Interviewer: What surface of the target does this minibinder cover?

Designer: The target is a DUF4440 domain-containing protein. The binder lies along one of its helices and reaches onto neighbouring loops and strands, covering a hydrophobic patch rimmed with charged residues. Every structure and effect discussed here is a computed prediction, not a measurement.

Interviewer: The target sequence is: MQDRELANSDWVLPIRFRLMEISADRRQQLEREIDDFMDQYNEAFVSGTRDDLQELVHLPVTYVSETEAQLRERYPFDPEKMREVTGFHHPETEVRIVHLEETRAHLTIEGTRHRQDGSIIESIDSFYILHKIEGRWGVSVFSGIRGAR

The starting binder is: MSREALAGLSPEEREEYERRMIEEMKELYNMLEALKERAKEEGDEAALAIVEEGIRELIHEILFPPD

Predicted structure:
């Protein structure tokens, strides 16, 4: 009886506290954590290795294309080859947080990839789902956007 | 070259094979970019669209290799 009554109370109380405790200040702090994470991710994509980027995802990671979803046991992209073949030097992107929870965020990323001289290689249009697991943000889902057809 | 054929190579032979493949992709990429510029100069919008799609497809294959 007491365990059942306590369990019911535990469910009601934590839900109410979570709704009441998600403050503007807490939201702003989470947004800063995500912005910092995306800065770290973009820096690693510009100058790091696949192994560096693998530390910024939660494995297995999901990649969603136009036609399928794949569960990948390793970081799926190869920015080193991208840099070597196209001369990729840096992105000019805008990251928008379109959904935010304590341990999950949905992001859109829009922009362009550039060579060192500033010329454009391609447009970027992506959707990421991030999770905070054991205090660490990481990408759980990469989704290509309809412009990548 | 297949994954099985690569497994039969020494580390040095594998590195040389991969360097050659990167050079071939660079040559193809550069050719497509040159075709893009020619299509733009000639005002050939149909050719431009075809070449831009080819570039987009090549970049995707480079960035997202098969697992």
């Amino acid at each position: 009886m007491q365990d059942r009554e306590l369990a019911n109370s535990d469910w009601v109380l934590p839900i109410r506290f979570r709704l009441m405790e998600i403050s503007a200040d807490r939201r702003q702090q989470l947004e800063r954590e995500i912005d910092d994470f995306m800065d770290q991710y973009n820096e690693a994509f510009v100058s790091g290795t696949r192994d560096d980027l693998q530390e910024l995802v939660h494995l297995p990671v999901t990649y969603v294309s136009e036609t399928e979803a794949q569960l990948r046991e390793r970081y799926p992209f190869d920015p080193e080859k991208m840099r070597e073949v196209t001369g990729f030097h840096h992105p000019e992107t805008e990251v928008r947080i379109v959904h935010l929870e304590e341990t999950r965020a949905h992001l859109t990323i829009e922009g362009t990839r550039h060579r060192q001289d500033g010329s454009i290689i391609e447009s970027i249009d992506s959707f990421y789902i991030l999770h905070k697991i054991e205090g660490r943000w990481g990408v759980s889902v990469f989704s290509g956007i309809r412009g990548a057809r | 070259m297949s994954r099985e054929a690569l497994a039969g190579l020494s580390p040095e032979e594998r590195e040389e094979y991969e360097r050659r493949m990167i050079e071939e992709m660079k040559e193809l990429y550069n050719m497509l970019e040159a075709l893009k510029e020619r299509a733009k100069e000639e005002g050939d919008e149909a050719a431009l669209a075809i070449v831009e799609e080819g570039i987009r497809e090549l970049i995707h294959e480079i960035l997202f290799p098969p697992d």

Each variant is compared with the reference, the best design so far. Take I62K+D67L. Binder I62, in helix 3, rests against target K81 and V85, while D67, in the tail, forms a salt bridge with target R72. Is this variant predicted to bind worse than the start?

Designer: Yes, far worse in the prediction, with no reliable pose to inspect. Lysine beside target K81 could bring charge repulsion, and leucine cannot form the salt bridge, but neither explanation can be confirmed.

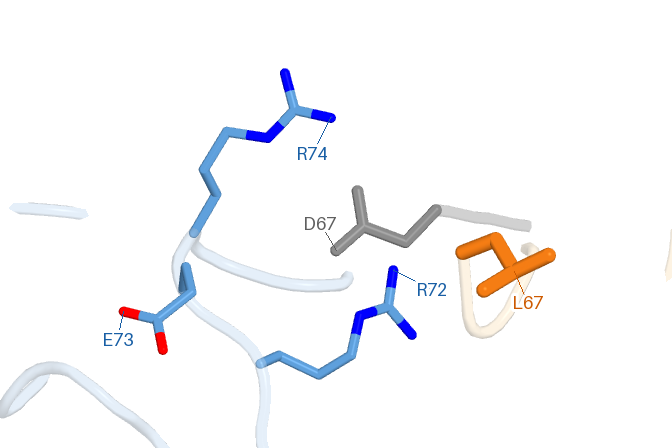
D67L is overlaid on the earlier pose near target R72, with the old side chain gray, the new one orange and target residues blue. Throughout, dashed lines are the polar contacts of just the one model drawn; the text counts only contacts that most of the models share.

Interviewer: In binder helix 2, M21 has no consistent target contact, and M25 lies against target K81 and V85. If we make M21E+M25Q, do we lose affinity?

Designer: No, we gain predicted affinity, and this becomes the reference. E21 forms a salt bridge with target K81, while Q25 hydrogen-bonds to that lysine and still touches V85. Giving the lysine polar partners probably helps, even though binder K26 loses its salt bridge to target E84.

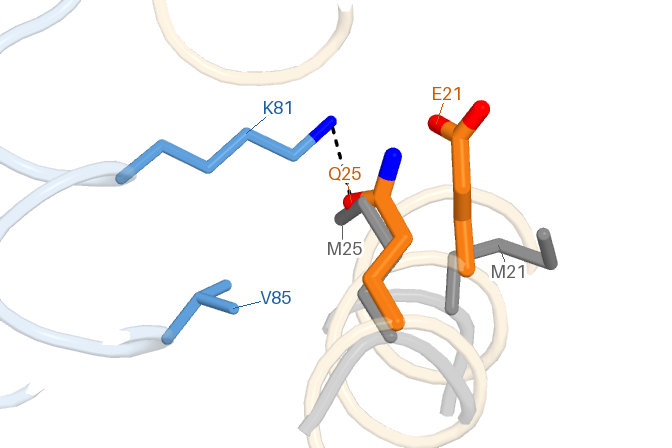
M21E+M25Q is shown with target K81 and V85.

Interviewer: Binder E53, in helix 3, has no regular partner, and D67 rests on target R72. Would E53F+D67L count as affinity-maturing?

Designer: No, it erodes predicted affinity. F53 only grazes target R149, and L67 stays against R72. Two acids become hydrophobic side chains with little new contact in return, which may account for the loss.

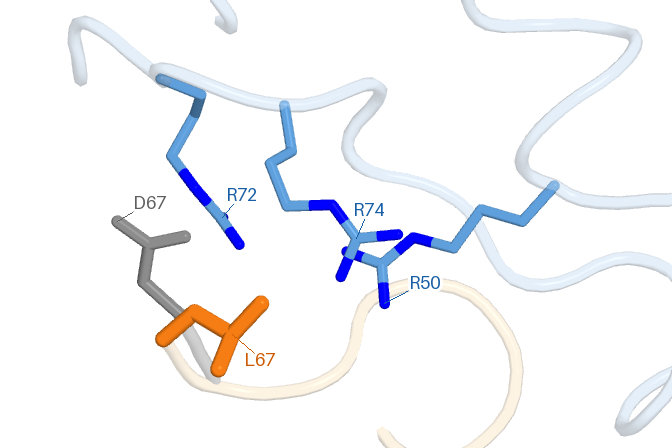
D67L is shown near target R50, R72 and R74.

Interviewer: Binder Y29, in helix 2, covers target V85 and T86 and hydrogen-bonds to R115. In the tail, P65 touches target D78 and bonds through its backbone to R72. Does Y29T+P65Y weaken or strengthen the grip?

Designer: It weakens the modelled grip. Y65 keeps the backbone bond and spreads over target R50, P76, F77 and D78, adding hydrogen bonds, but T29 scarcely reaches target V85 and R115. The extra tail contacts apparently cannot make up for losing the tyrosine at 29, the proline's rigidity, or both.

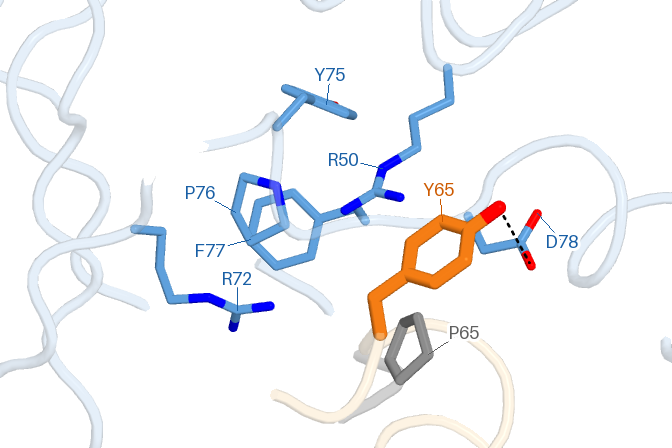
P65Y is shown with target R50, R72, P76, F77 and D78.

Interviewer: Y29M+E33A replaces that same tyrosine along with binder E33, which forms a salt bridge with target R115. Does it bind less or more avidly?

Designer: Far less avidly, as predicted. M29 still covers target V85 and T86, but neither new residue bonds to R115. Binder L63 also loses its contact with target F45 and its backbone bond to D78. Leaving the arginine without either partner plausibly loosens the wider interface.

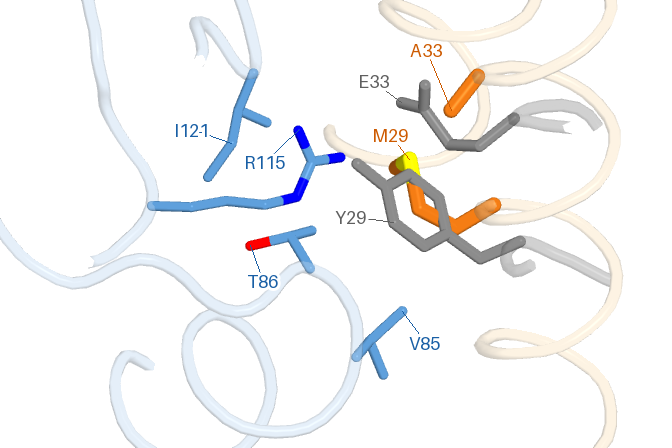
Y29M+E33A is shown with target V85, T86 and R115.

Interviewer: Binder E18, in helix 2, makes no lasting contact, and I62 sits against target K81 and V85. Is E18Y+I62V worse at binding than the reference?

Designer: No, it is predicted to be better, and both substitutions join the reference. Y18 lies against target D78 and hydrogen-bonds to it, V62 keeps the isoleucine's partners, and binder E21 settles against target K81. The tyrosine's added contact is an appealing explanation, though the smaller valine may also improve the fit.

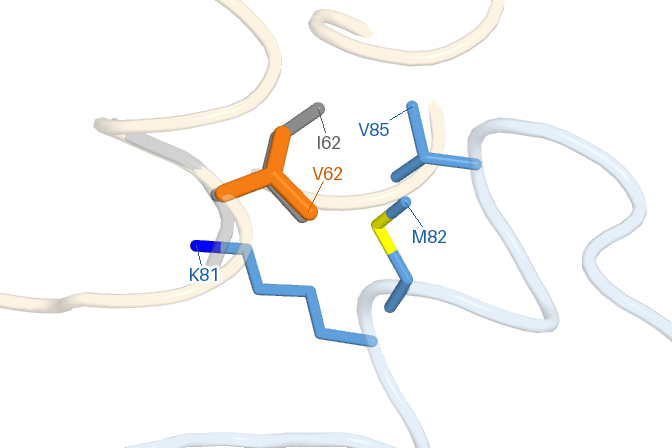
I62V is shown with target K81, M82 and V85.

Interviewer: Neither E23 nor L28, in binder helix 2, consistently touches the target now. Do we lose affinity with E23R+L28E?

Designer: No, predicted affinity is kept, and the reference stands. The new residues also find no regular partners, which probably explains why the charge changes matter so little.

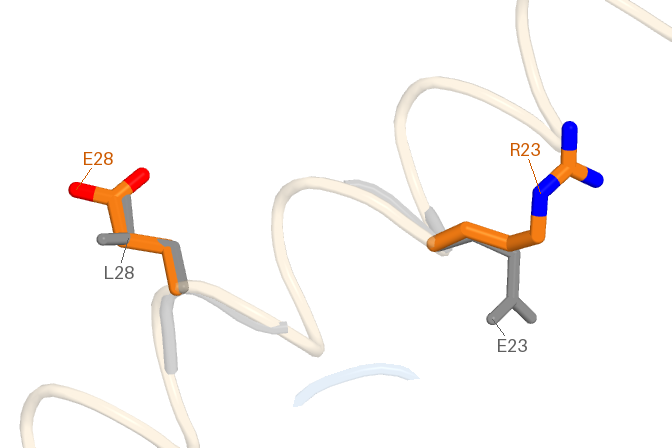
E23R+L28E is shown with no target residue close enough to draw.

Interviewer: Binder V62 contacts target K81 and V85, while D67 now only brushes target R72. Would V62L+D67L mature affinity?

Designer: No, it sharply erodes predicted affinity. L62 keeps the same partners, and L67 skims target R50 and R72. However, binder Y18, E21 and F64 lose their packing against target D78, K81 and R72, respectively. Leucine branches farther from the backbone than valine or isoleucine and may shift the binder, although D67L could share the blame.

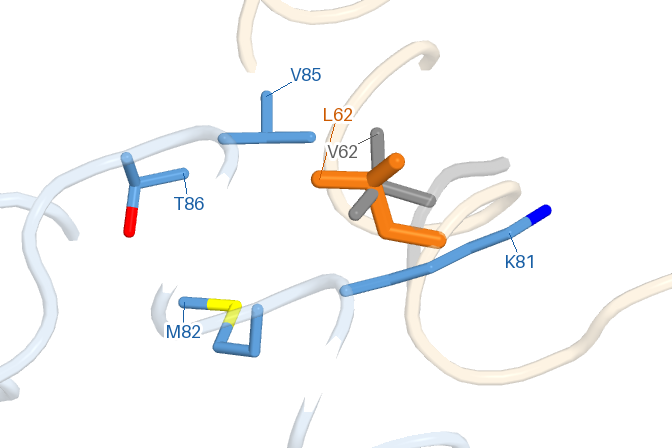
V62L is shown with target K81, M82, V85 and T86.

Interviewer: Binder E27, in helix 2, has no stable contact. H60, in helix 3, hydrogen-bonds to target Y63 and leans on R149. Does E27V+H60F weaken or strengthen the grip?

Designer: Neither, the predicted grip is essentially unchanged, so the reference stays. V27 remains unengaged, and F60 keeps the contact with target R149 without the hydrogen bond. That suggests the bond is dispensable when a ring still occupies the spot.

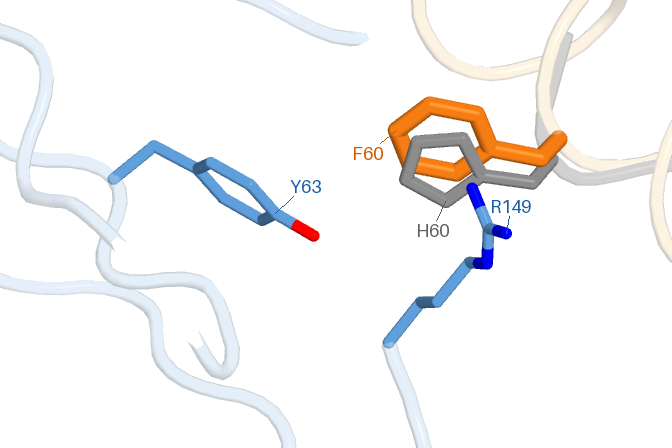
H60F is shown with target Y63 and R149.

Interviewer: Binder S2, in helix 1, lacks a regular partner, while tail residue F64 nestles among target Y63, R72, P76 and F77. Does S2N+F64L bind less or more avidly?

Designer: About equally avidly in the prediction, and it is not carried forward. N2 finds no partner, and L64 keeps all those target contacts except R72. Binder P65 gains target F77, while L63 loses target M82. Leucine seems to supply enough hydrophobic surface here.

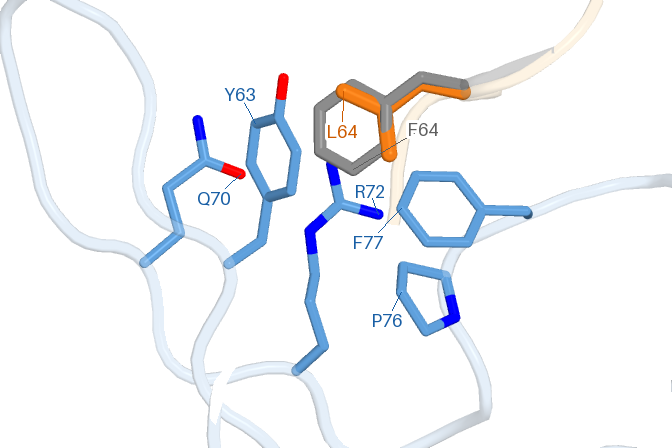
F64L is shown with target Y63, R72, P76 and F77.

Interviewer: Binder Y18 bonds to target D78. Binder L63, ending helix 3, touches target F45, F77 and M82 and shares a backbone hydrogen bond with D78. Is Y18F+L63Y worse at binding?

Designer: Yes, predicted binding is far worse. The new tyrosine keeps the leucine's contacts, but F18 lets go of target D78, and binder E21 no longer packs against target K81. The missing hydroxyl at 18 is a likely cause, though extra bulk at binder position 63 may contribute.

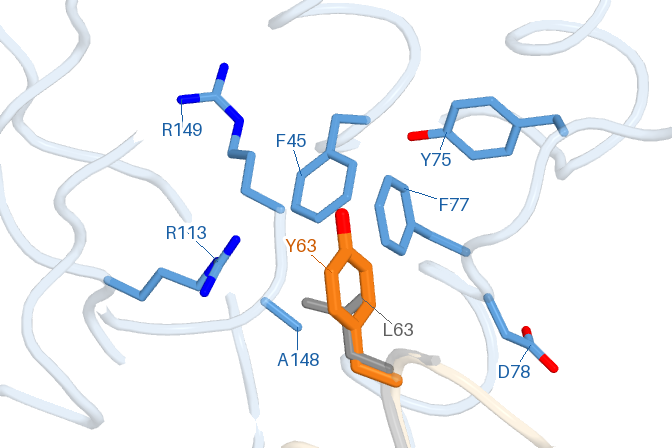
L63Y is shown with target F45, F77, D78 and R113.

Interviewer: Binder I22, in helix 2, rests on target K81, and E53 still has no partner. Would I22M+E53N be affinity-maturing?

Designer: No, computed affinity stays flat, and the reference is retained. M22 reaches target K81 and E84, while N53 stays unengaged. Binder Y18 and Q25 gain packing against that lysine as E21 loses it, so the changes may cancel.

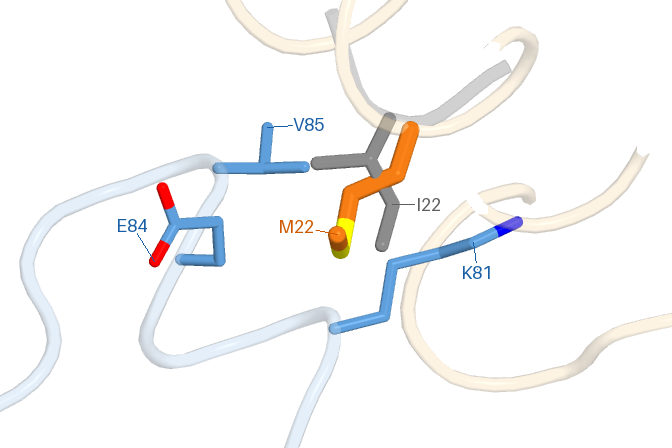
I22M is shown with target K81, E84 and V85.

Interviewer: Y18R+I22F replaces the binder tyrosine on target D78 and the isoleucine on target K81. Does it weaken or strengthen the grip?

Designer: It greatly weakens the predicted grip. F22 spans target K81, E84 and V85, but R18 makes no lasting contact, despite a charge that could suit target D78. Binder E21 also loses its salt bridge. The loss of the tyrosine and crowding by the new ring could both be involved.

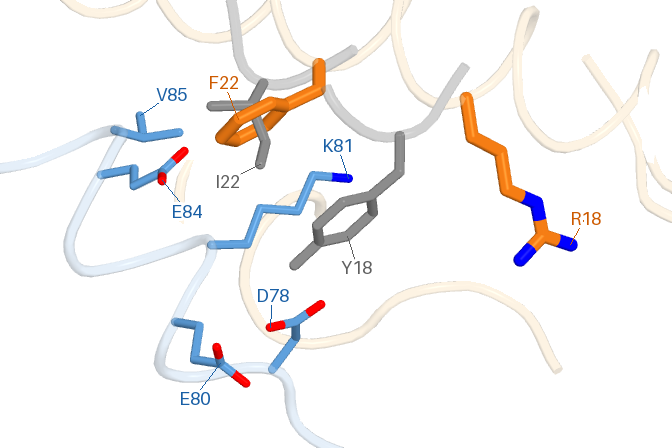
Y18R+I22F is shown with target D78, K81, E84 and V85.

Interviewer: Binder E21 and I22 both lie against target K81, with E21 supplying the salt bridge. Does E21D+I22Y bind less or more avidly?

Designer: Much less avidly, by prediction. D21 keeps the bridge but not the packing, and Y22 touches target K81 and E84. Binder Y18 comes away from target D78. A shorter acid beside a bulkier neighbour may change how helix 2 sits.

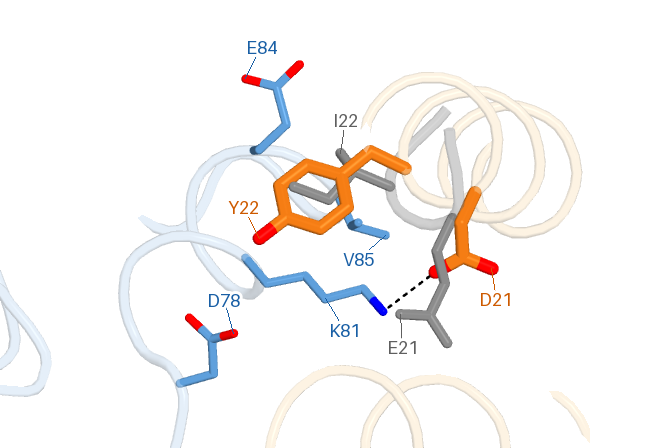
E21D+I22Y is shown with target D78, K81 and E84.

Interviewer: Binder Y29 engages target V85, T86 and R115, and H60 engages target Y63 and R149. Is Y29Q+H60D worse at binding than the reference?

Designer: Yes, it is expected to be far worse. Q29 hardly reaches the tyrosine's partners, D60 has no consistent contact, and binder Y18 loses target D78. Smaller polar residues probably cannot fill the space the two rings leave.

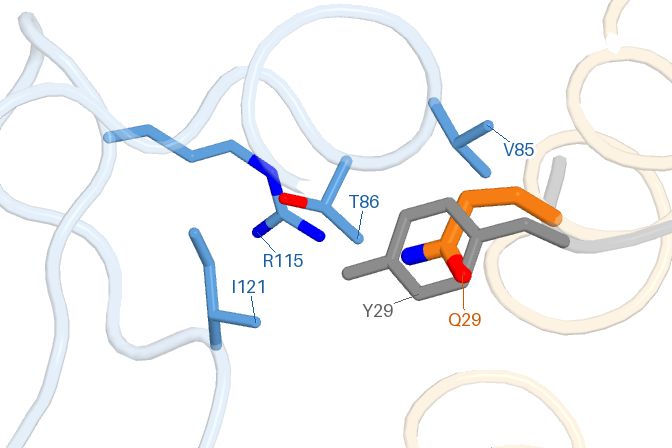
Y29Q is shown with target V85, T86 and R115.

Interviewer: Starting from those same contacts, do we lose affinity if we make Y29I+H60W?

Designer: Yes, predicted affinity falls. W60 covers target Y63, F77 and R149, but I29 holds only target V85, and binder Y18 again loses its partner. Every replacement for Y29 drops the hydrogen bond to target R115, suggesting that its reach and hydroxyl matter, though none appears alone.

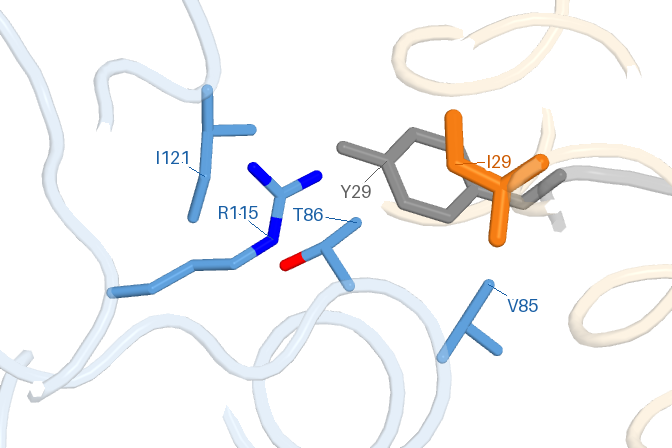
Y29I is shown with target V85, T86 and R115.

Interviewer: Binder Q25 bonds to target K81 and touches V85. I59, in helix 3, sits against target M82 and E122. Would Q25D+I59K mature affinity?

Designer: No, it severely erodes modelled affinity. K59 gains a salt bridge to target E122 and a hydrogen bond to the I121 backbone, but leaves M82. D25 keeps target V85 and loses the bond to K81. The new polar links probably fail to repay what is lost, including hydrophobic packing.

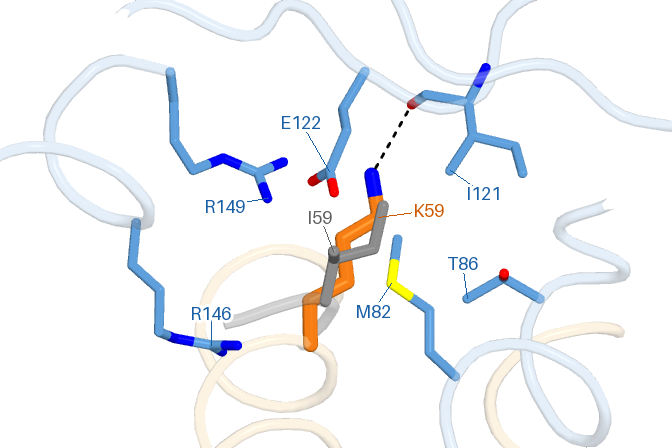
I59K is shown with target M82, I121 and E122.

Interviewer: Binder E21 pairs with target K81, and V62 rests on that lysine and target V85. Does E21D+V62R weaken or strengthen the grip?

Designer: It weakens the predicted grip. D21 retains the salt bridge, but R62 only grazes target K81. Binder Q25 loses its hydrogen bond, and L63 shifts from target F45 and F77 toward K81 and V85. A long, positive side chain near the lysine may push helix 3 out of place.

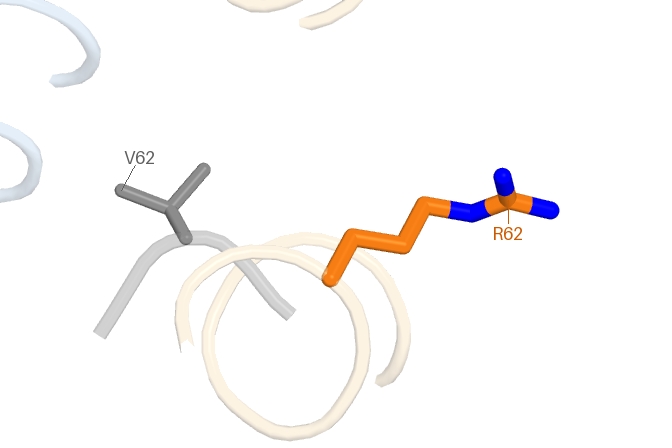
V62R is shown with the old binder overlaid on the new pose and no target residue close enough to draw.

Interviewer: Which design comes out best overall?

Designer: The one carrying E18Y+M21E+M25Q+I62V, which has a confidently modelled interface and is predicted to bind far better than the start. Its sequence is: MSREALAGLSPEEREEYYRREIEEQKELYNMLEALKERAKEEGDEAALAIVEEGIRELIHEVLFPPD

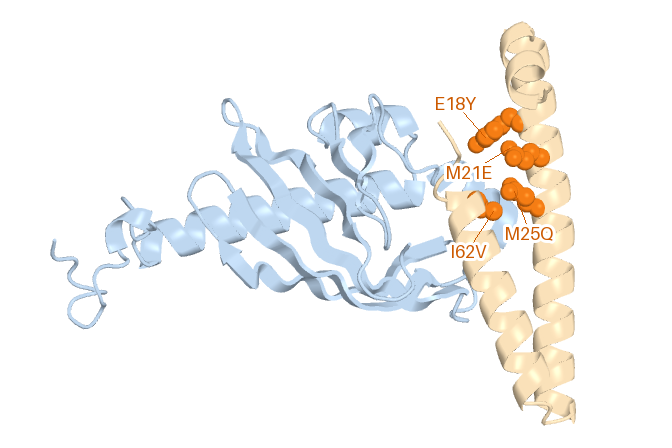
The final complex is shown with the target pale blue, the binder pale orange and side chains that differ from the start as orange spheres.

Interviewer: What does this target want from a binder?

Designer: Because the substitutions come in pairs, individual preferences are inferences. Along binder helix 2, the predictions favor tyrosine at 18 for target D78, glutamate at 21 and glutamine at 25 for target K81, and tyrosine at 29 with glutamate at 33 for target R115.

In helix 3 and the tail, they favor fitted hydrophobic residues: I59 against target M82, a compact V62 against target K81 and V85, and L63 against target F45 and F77. Binder position 22 tolerates isoleucine or methionine, 60 histidine or phenylalanine, and 64 phenylalanine or leucine.

They disfavor replacing either interface tyrosine, shortening 21 or 25 to aspartate, putting aromatic rings at 22 or 63, leucine at 62, or positive charges at 59 or 62. An added contact is a poor trade if it disturbs those already there.